The target is acylphosphatase.

Target sequence: MEKAWAHLFIKGRVQGVFFRAFTRNVAVKLGLNGWVKNLYDGSVEAVFEGDKELIGQAIEHCRMGPPGAYVDDIEVTWEGYSGRERGFEVRY

Starting nanobody, numbered sequentially along the chain: QVQLQESGGGSVQAGGSLKLSCAASGRTFRIYSFGWFRQAPGQDREFVATIGSSDYINYADSVKGRFTISRDNAKNTGYLQMNSLKPEDTAVYYCAAEVKEEGLPGDNTDYWGQGTQVTVSS

In silico complex, binder last:
């Protein structure tokens, strides 16, 4: 299986809706490493590392978002797997 | 350094009502949003309701029309009014809040309460 690292910037009404908790739950269920945090501009930043196909599924879950979220856009940058991420954490 | 404390849990018969409270305490902070989540034994924690700073409210489909989320900003307290309770509502209910602490750089921090048991018997 191909592994990857993906860096996301999630734009929209994505703060104040527990988006970070939602993202961690998705990542844990899919067995992905990485992190998620809120940015000062109102967006959410996330990294997923692991199976490339499962990262794709995680991105689609983020497009739906948790109840109350409205996702306008997700900017995705793909890189090769390096194993630098350990577990999945919410960063502040 | 914010702490959330749930209260108001307990046992009721099916069809009954309970009102949960979530009191936030700590040094200077603002509550951006409150959320209620629940976890039954052997299951994942599930979303119940959220209320944001701009009156944005969301409910899980399974509780719509029966539960009402609200907040009192002066008291830094969130509430969950639970009516028409069913045995399937039995769970530990957790309060969550997204909080901005004054004087600290960075974004809102997620805080979670310890949970309060709700048991609904038939």
């Amino acid at each position: 299986m191909e592994k990857a690292w993906a860096h996301l910037f999630i734009k929209g009404r994505v703060q104040g809706v527990f988006f970070r908790a939602f993202t961690r739950n998705v990542a844990v269920k899919l067995g992905l490493n990485g992190w998620v945090k809120n940015l000062y501009d109102g967006s959410v930043e996330a990294v997923f590392e692991g199976d490339k196909e499962l990262i794709g599924q995680a991105i689609e879950h983020c497009r739906m978002g948790p109840p109350g979220a409205y996702v306008d856009d997700i900017e995705v940058t793909w890189e090769g797997y390096s194993g630098r991420e350990r577990g999945f954490e919410v960063r502040y | 350094q914010v702490q959330l404390q749930e209260s108001g849990g307990g046992s009721v018969q099916a069809g009954g009502s309970l009102k949960l409270s979530c009191a936030a305490s700590g040094r200077t902070f603002r509550i951006y949003s409150f959320g209620w989540f629940r976890q039954a034994p052997g299951q994942d924690r599930e979303f119940v309701a959220t209320i944001g700073s701009s009156d944005y409210i969301n409910y899980a489909d399974s509780v719509k029309g029966r539960f009402t989320i609200s907040r009192d900003n002066a008291k830094n307290t969130g509430y969950l009014q639970m009516n028409s309770l069913k045995p399937e509502d039995t769970a530990v209910y957790y309060c969550a809040a997204e909080v901005k602490e004054e004087g600290l750089p960075g974004d809102n921090t997620d805080y979670w309460g310890q949970g309060t048991q709700v048991t609904v018997s038939s």

Every structure and outcome here is a computed prediction, and none has been tested experimentally.

Within the binder, changing Tyr56 to Arg and Leu104 to Gly increases predicted affinity for the target. In CDR2, Tyr56 hydrogen-bonds to the target's Arg13 and rests against both it and Gly68. Arg56 keeps only the packing with Arg13 and brings two positive charges together, hardly an obvious gain. Position 104 in CDR3 makes no lasting contact either way, but neighboring Pro105 now meets the target's Tyr92, so glycine may let the loop settle differently. This variant becomes the current lead.

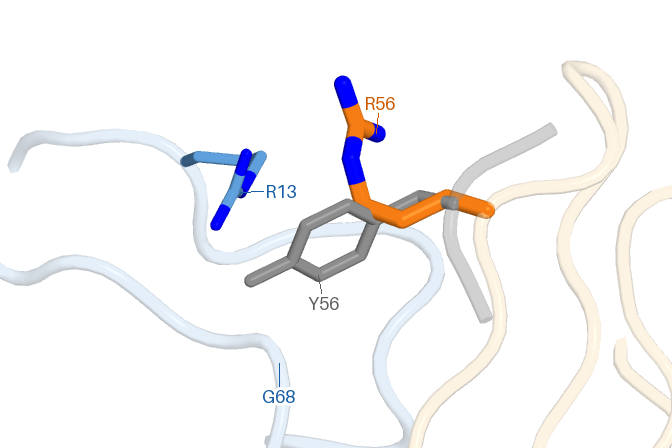
Binder Tyr56 to Arg beside target Arg13 and Gly68, with the old side chain gray, the new one orange and target residues blue. Here and below, any dashes link polar atoms that lie close in one sampled model; the text counts only contacts that most of the models share.

Ser33 to Trp with Thr109 to Phe in the binder is expected to lower affinity sharply. In the lead, Ser33 in CDR1 sits against the target's Phe18, and Thr109 in CDR3 against its Tyr92. The variant has no reliable docked structure, so there are no new contacts to compare. Crowding by one or both large rings is plausible.

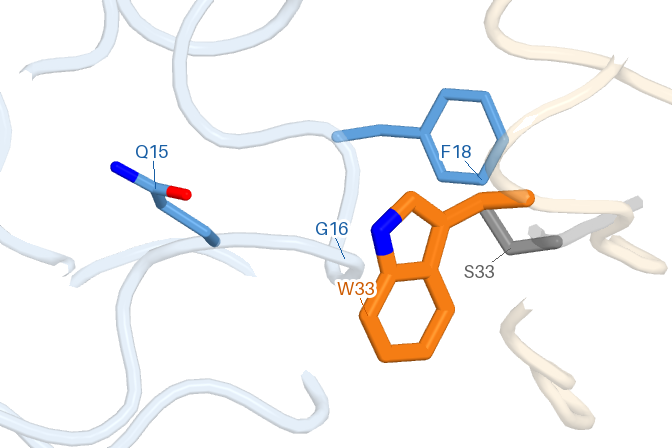
Binder Ser33 to Trp, with target Gln15, Gly16 and Phe18.

Honestly, the variant with Phe34 to His, Asn58 to Ser and Pro105 to Arg looks like a step backward in the model. Position 34 only grazes the target's Phe18 either way. In CDR2, Asn58 lies against the target's Pro67, while the shorter serine hardly reaches it, and Arg105 gives up the proline's contact with target Tyr92. That lost packing may outweigh a new hydrogen bond from binder Glu98 to the backbone of target Gly16.

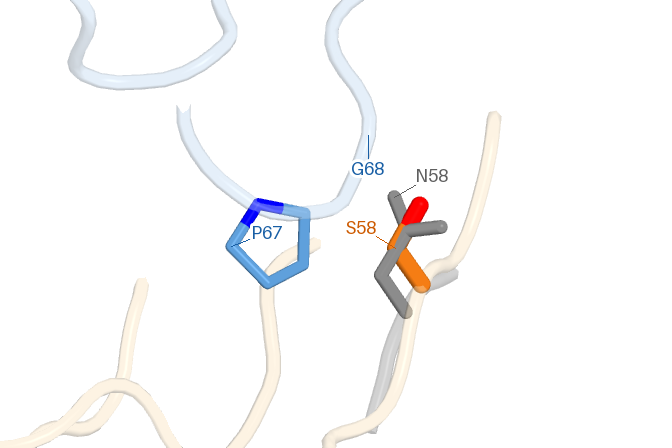
Binder Asn58 to Ser, with target Pro67 and Gly68.

Put simply, Ser33 to Asn plus Asp107 to Tyr is predicted to make this binder stick much less tightly. Both add hydrogen bonds to the target backbone, Asn33 at Gly16 and Tyr107 at Tyr92. However, the target's Arg20 loses its salt bridges with binder Asp107 and Glu98, and its Tyr92 loses contact with Pro105 and a backbone hydrogen bond with Asp110. The new bonds seem a poor trade for that CDR3 network.

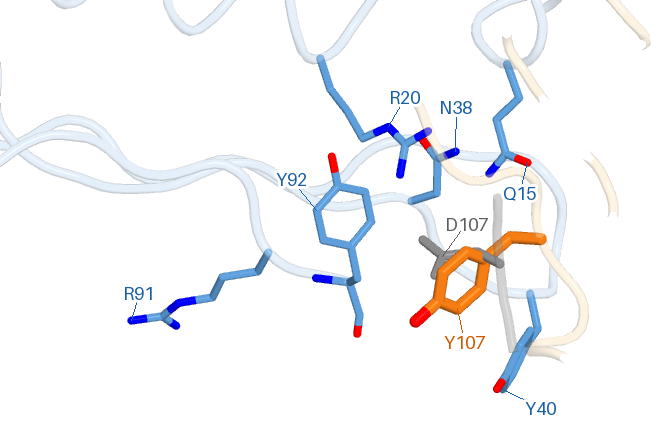
Binder Asp107 to Tyr, with target residues including Arg20, Asn38 and Tyr92.

Under Arg56 to Glu and Thr109 to Trp, predicted affinity goes down. Glu56 turns the like-charge pairing with the target's Arg13 into a salt bridge, which sounds attractive, but no longer packs against it. Trp109 lies on the target's Tyr92 as threonine does, while binder Pro105 comes away from that ring. The indole may be displacing the loop, and the salt bridge does not rescue the pair.

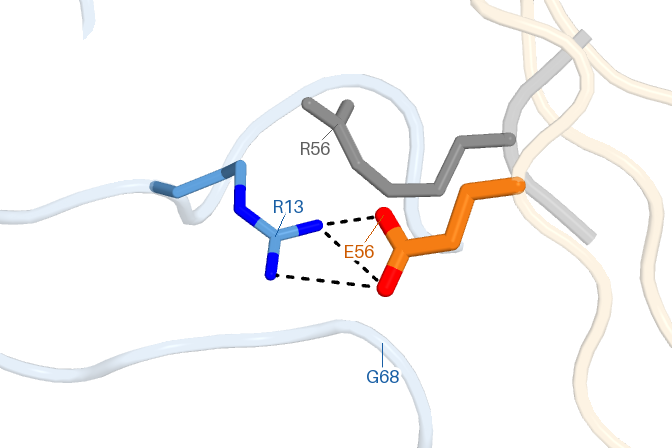
Binder Arg56 to Glu, with target Arg13 and Gly68.

Swapping both Asn58 and Asn108 for Ile greatly decreases the binder's computed affinity. Ile58 reaches the target's Gly68 as well as Pro67, Ile108 keeps the backbone hydrogen bond to target Arg20, and binder Asp107 slips off target Asn38. These small shifts don't explain so large a drop, though a greasy side chain at 108 may suit the charged surroundings poorly.

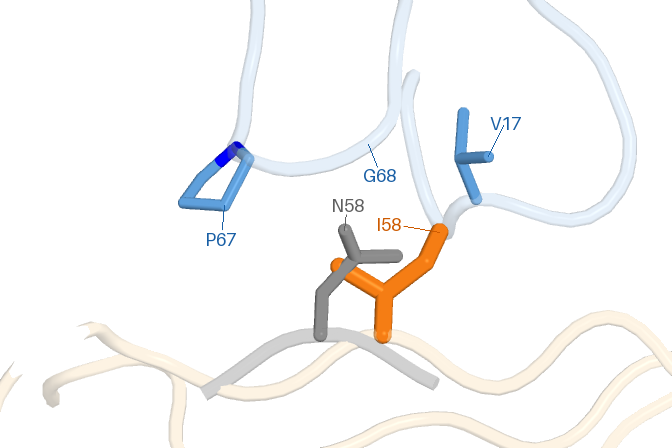
Binder Asn58 to Ile, with target Val17, Pro67 and Gly68.

Arg56 to Tyr with Asn108 to Trp is expected to lower affinity considerably. Tyr56 recovers its original contacts with the target's Arg13 and Gly68, and Trp108 retains the backbone bond to Arg20, so the contacts offer no clear cause. This is another large loss with a hydrophobic residue at 108, but undoing the earlier substitution at 56 could also contribute.

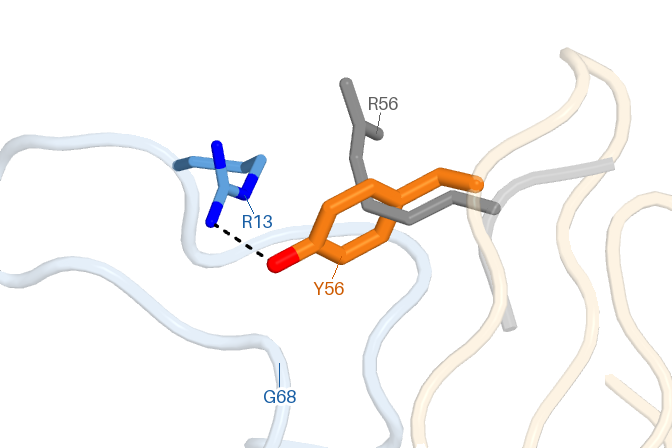
Binder Arg56 to Tyr, with target Arg13 and Gly68.

The variant carrying Phe34 to Leu and Thr109 to Ile looks like an improvement in the model. The contacts stay the same, with position 34 just brushing the target's Phe18 and position 109 resting on its Tyr92. Isoleucine keeps threonine's branched shape but replaces the hydroxyl with hydrocarbon, which may suit an aromatic neighbor without the bulk of Phe or Trp. Leu34 could instead help the binder's own packing. Both enter the current lead.

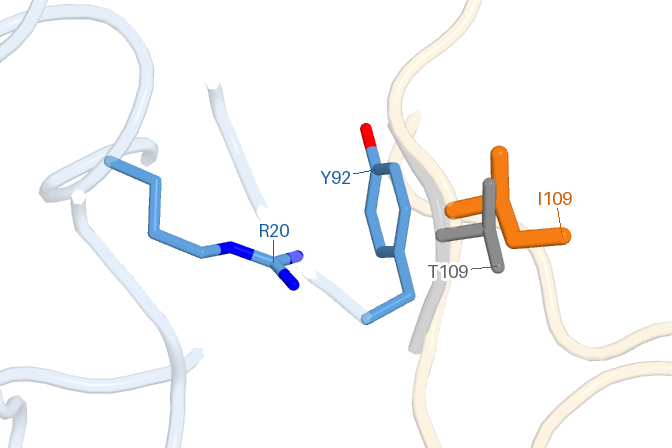
Binder Thr109 to Ile, with target Arg20 and Tyr92.

Gly52 to Asn together with Asn58 to Arg is predicted to make the binder stick less tightly. Gly52 in CDR2 skims the target's Gly16, whereas Asn52 finds no stable partner. Arg58 moves onto the target's Gly68 and leaves Pro67, so the likely cost is an uncovered proline ring with little in return.

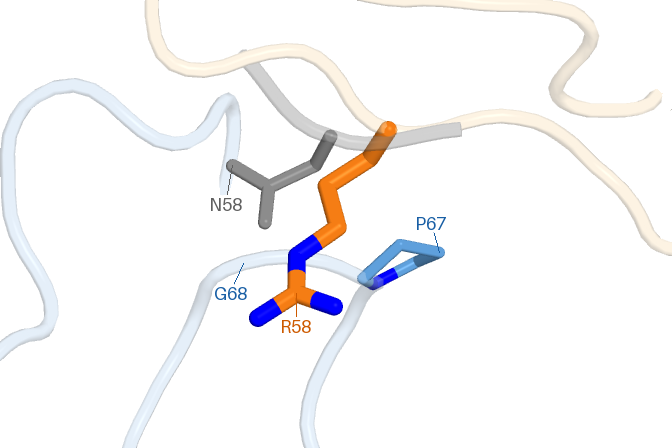
Binder Asn58 to Arg, with target Pro67 and Gly68.

Under Gly52 to Leu, Asn58 to Tyr and Asn108 to Asp, predicted affinity goes up. Leu52 reaches the target's Val17, adding a hydrophobic contact that glycine cannot offer. Tyr58 covers both Pro67 and Gly68 on the target, and a flat aromatic ring is a natural partner for proline. Asp108 keeps the backbone bond to target Arg20 and puts a negative charge nearby. Binder Asp44 loses its salt bridge to target Lys29, and Asp107 a hydrogen bond to target Asn38, yet this variant becomes the current lead.

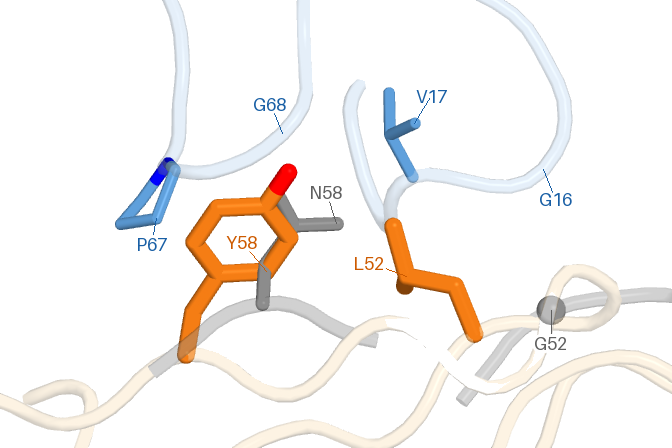
Binder Asn58 to Tyr and Gly52 to Leu, with target Gly16, Val17, Pro67 and Gly68.

Within the binder, changing Ala96 to Gln and Glu98 to Tyr decreases predicted affinity drastically, leaving no trustworthy model of the complex. In the lead, both CDR3 residues touch the target's Phe18. Glu98 also lies against Gly16, hydrogen-bonds to the backbone of Val17 and Phe18, and pairs with Arg20. Tyrosine cannot reproduce that carboxylate chemistry, and glutamine may not fit in alanine's space.

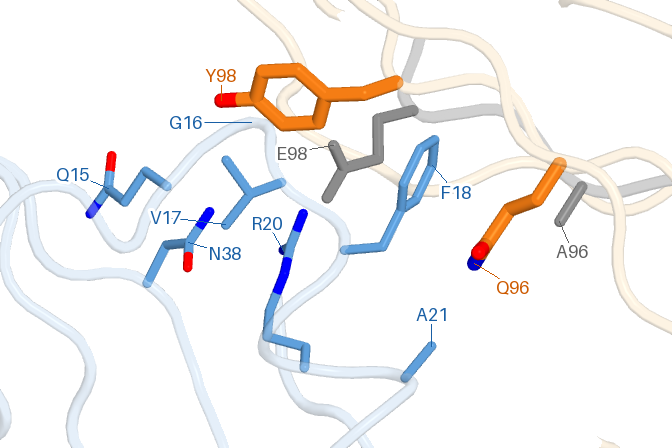
Binder Glu98 to Tyr and Ala96 to Gln, with target residues including Gly16, Val17, Phe18 and Arg20.

Asp108 to Ser with Asp110 to Glu is expected to lower affinity. Ser108 adds a hydrogen bond to the target's Arg20, and Glu110 preserves the salt bridge there. But the backbone bond from 110 to target Tyr92 disappears, as does the packing of binder Pro105 on Tyr92 and binder Thr50 on target Phe18. The longer acid may shift the loop, though losing the charge at 108 could matter too.

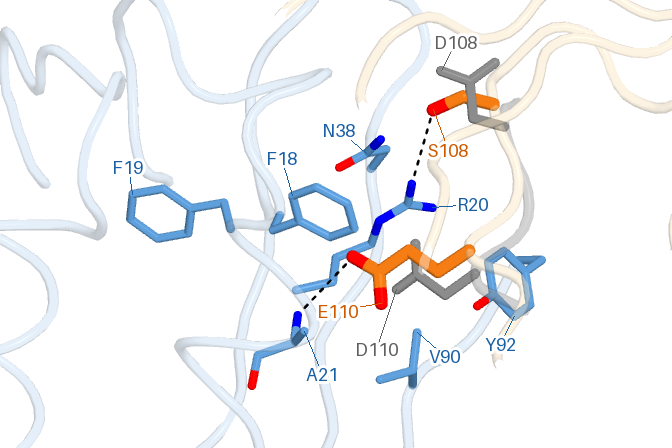
Binder Asp110 to Glu and Asp108 to Ser, with target residues including Phe18, Arg20 and Tyr92.

Honestly, the variant with Leu34 to Asn, Tyr58 to Leu and Asp110 to Asn looks like a big step backward in the model. Neutral Asn110 keeps the backbone bond to the target's Tyr92 but loses the salt bridge to Arg20. Leu58 covers only Pro67, and binder Phe37 comes off target Phe18. Asn34 still hardly touches the target, but a polar residue here may unsettle the binder's core. Regaining the bridge from binder Asp44 to target Lys29 is not enough.

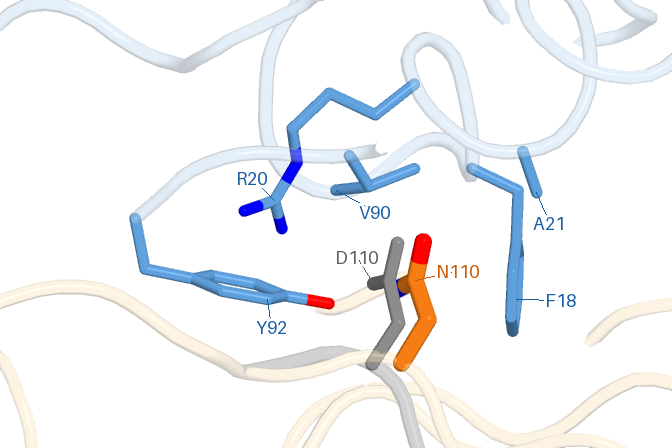
Binder Asp110 to Asn, with target residues including Arg20 and Tyr92.

Put simply, taking Leu34 back to Phe and Tyr58 back to Asn is predicted to loosen the binder's grip. Position 34 remains marginal at the interface, and Asn58 holds the target's Pro67 but lets go of Gly68. The drop comes despite salt bridges forming from binder Asp44 to target Lys29 and from binder Asp108 to target Arg20. That supports Leu34, Tyr58 or both as real contributors.

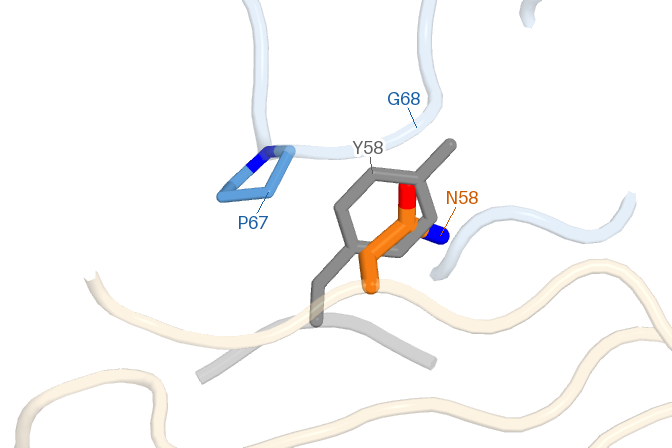
Binder Tyr58 to Asn, with target Pro67 and Gly68.

Under Ser54 to Glu and Asp107 to Asn, predicted affinity rises. Position 54 in CDR2 has no persistent partner before or after. Asn107 still lies against the target's Asn38 and now hydrogen-bonds to its backbone, plausibly because an amide can donate a bond where a carboxylate cannot. In CDR2, Leu52 also reaches target Phe18 and Arg56 bonds to the backbone of target Gly68, so Glu54 might help indirectly. Both substitutions join the current lead.

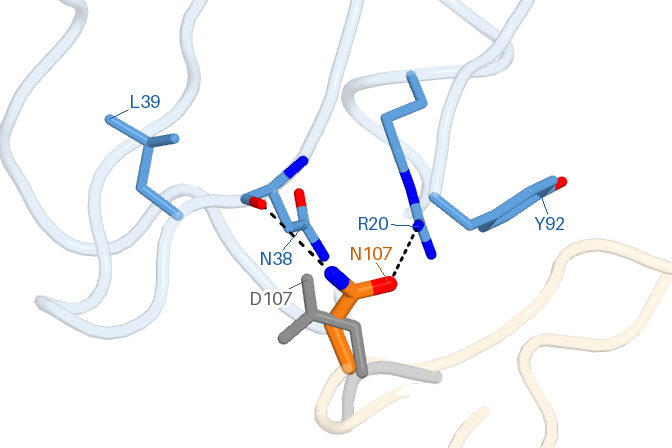
Binder Asp107 to Asn, with target Arg20, Asn38, Leu39 and Tyr92.

Changing Tyr58 to Arg and Asp108 to Glu decreases the binder's computed affinity. Arg58 still touches the target's Pro67 and Gly68, Glu108 keeps the backbone bond to Arg20, and binder Leu52 even reaches target Gly68. The contacts don't account for the loss, although a flexible arginine may cover this patch less well than a rigid ring.

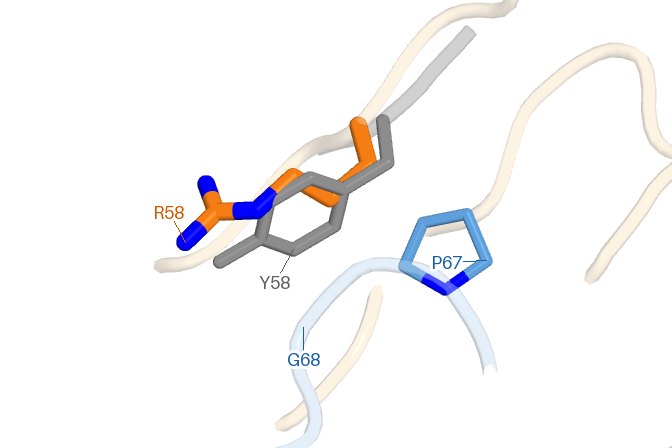
Binder Tyr58 to Arg, with target Pro67 and Gly68.

Leu52 to Ser with Gly106 to Leu is expected to lower affinity. Serine gives up leucine's packing on the target's Val17 and Phe18, and binder Arg56 loses its bond to target Gly68, although binder Ser53 gains a backbone bond to target Gly16. In CDR3, Gly106 grazes the target's Tyr40, while Leu106 finds no regular contact. Lost hydrophobic coverage is a likely cause, possibly with some loop strain.

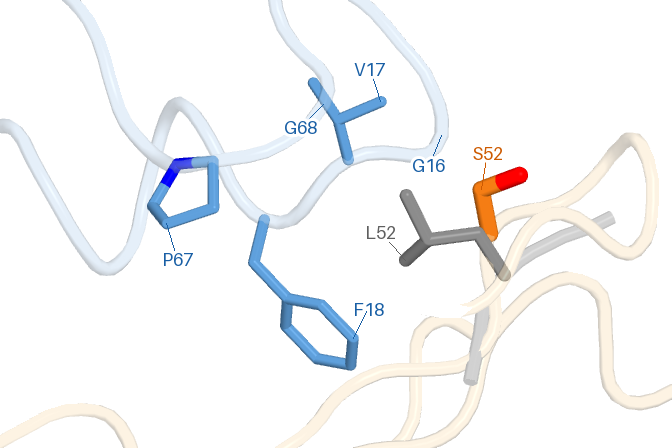
Binder Leu52 to Ser, with target residues including Gly16, Val17 and Phe18.

The variant with Leu34 to Phe, Arg56 to Ser and Asp108 to Ser looks like a major step backward in the model. Phe34 only brushes the target's Phe18, and Ser108 again adds a hydrogen bond to Arg20. Ser56, however, loses both Arg13 and Gly68 on the target. Binder Leu52 also leaves target Phe18, and Glu98 trades its bond to the target's Val17 backbone for one to Gly16. A long side chain at 56 may help seat this whole edge.

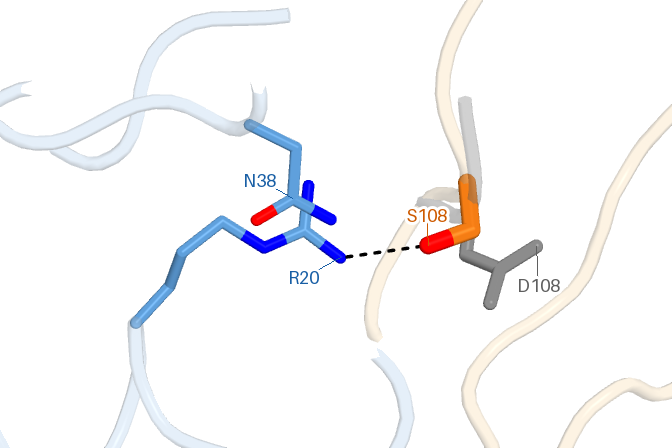
Binder Asp108 to Ser, with target Arg20 and Asn38.

The best design overall is the lead produced by Ser54 to Glu and Asp107 to Asn, which also carries Leu34, Leu52, Arg56, Tyr58, Gly104, Asp108 and Ile109. It is predicted to bind far better than the starting nanobody, with a confidently modelled interface.

Its sequence is: QVQLQESGGGSVQAGGSLKLSCAASGRTFRIYSLGWFRQAPGQDREFVATILSEDRIYYADSVKGRFTISRDNAKNTGYLQMNSLKPEDTAVYYCAAEVKEEGGPGNDIDYWGQGTQVTVSS

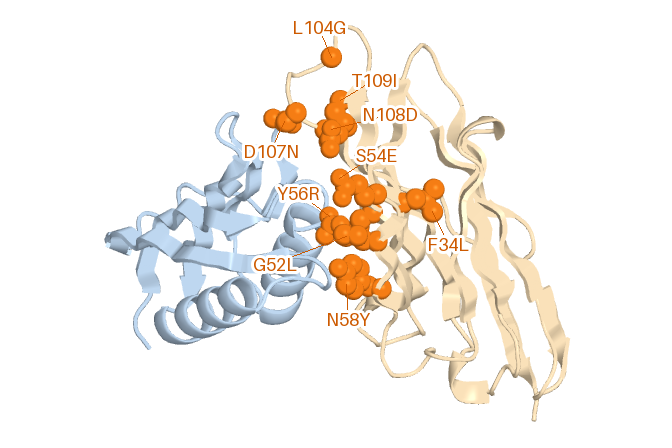
The final complex, with the target pale blue, the binder pale orange and side chains that differ from the start as orange spheres.

Since substitutions always come in groups, preferences at single positions remain inferences. The predictions favor enclosing the target's Phe18 with binder Ser33, Phe37, Thr50, Leu52 and Ala96, keeping 33 and 96 small and 52 hydrophobic. They favor acids facing the target's Arg20, with Glu98 also gripping the backbone of Val17 and Phe18, and Asp110 also bonding to Tyr92. The target's Tyr92 suits the compact nonpolar Pro105 and Ile109, its Asn38 the amide of Asn107, and its Pro67 the aromatic Phe47 and Tyr58. At binder position 56 they favor arginine reaching target Arg13 and Gly68, despite the like charges, and at 108 a short polar residue, preferably aspartate.

The predictions argue against large aromatics at binder positions 33 and 107 to 109, hydrophobic residues at 108, removing the charge at 98 or 110, and shrinking 52, 56 or 58. An extra salt bridge or hydrogen bond is a poor guide by itself, since several variants gain one and still fare worse in the model.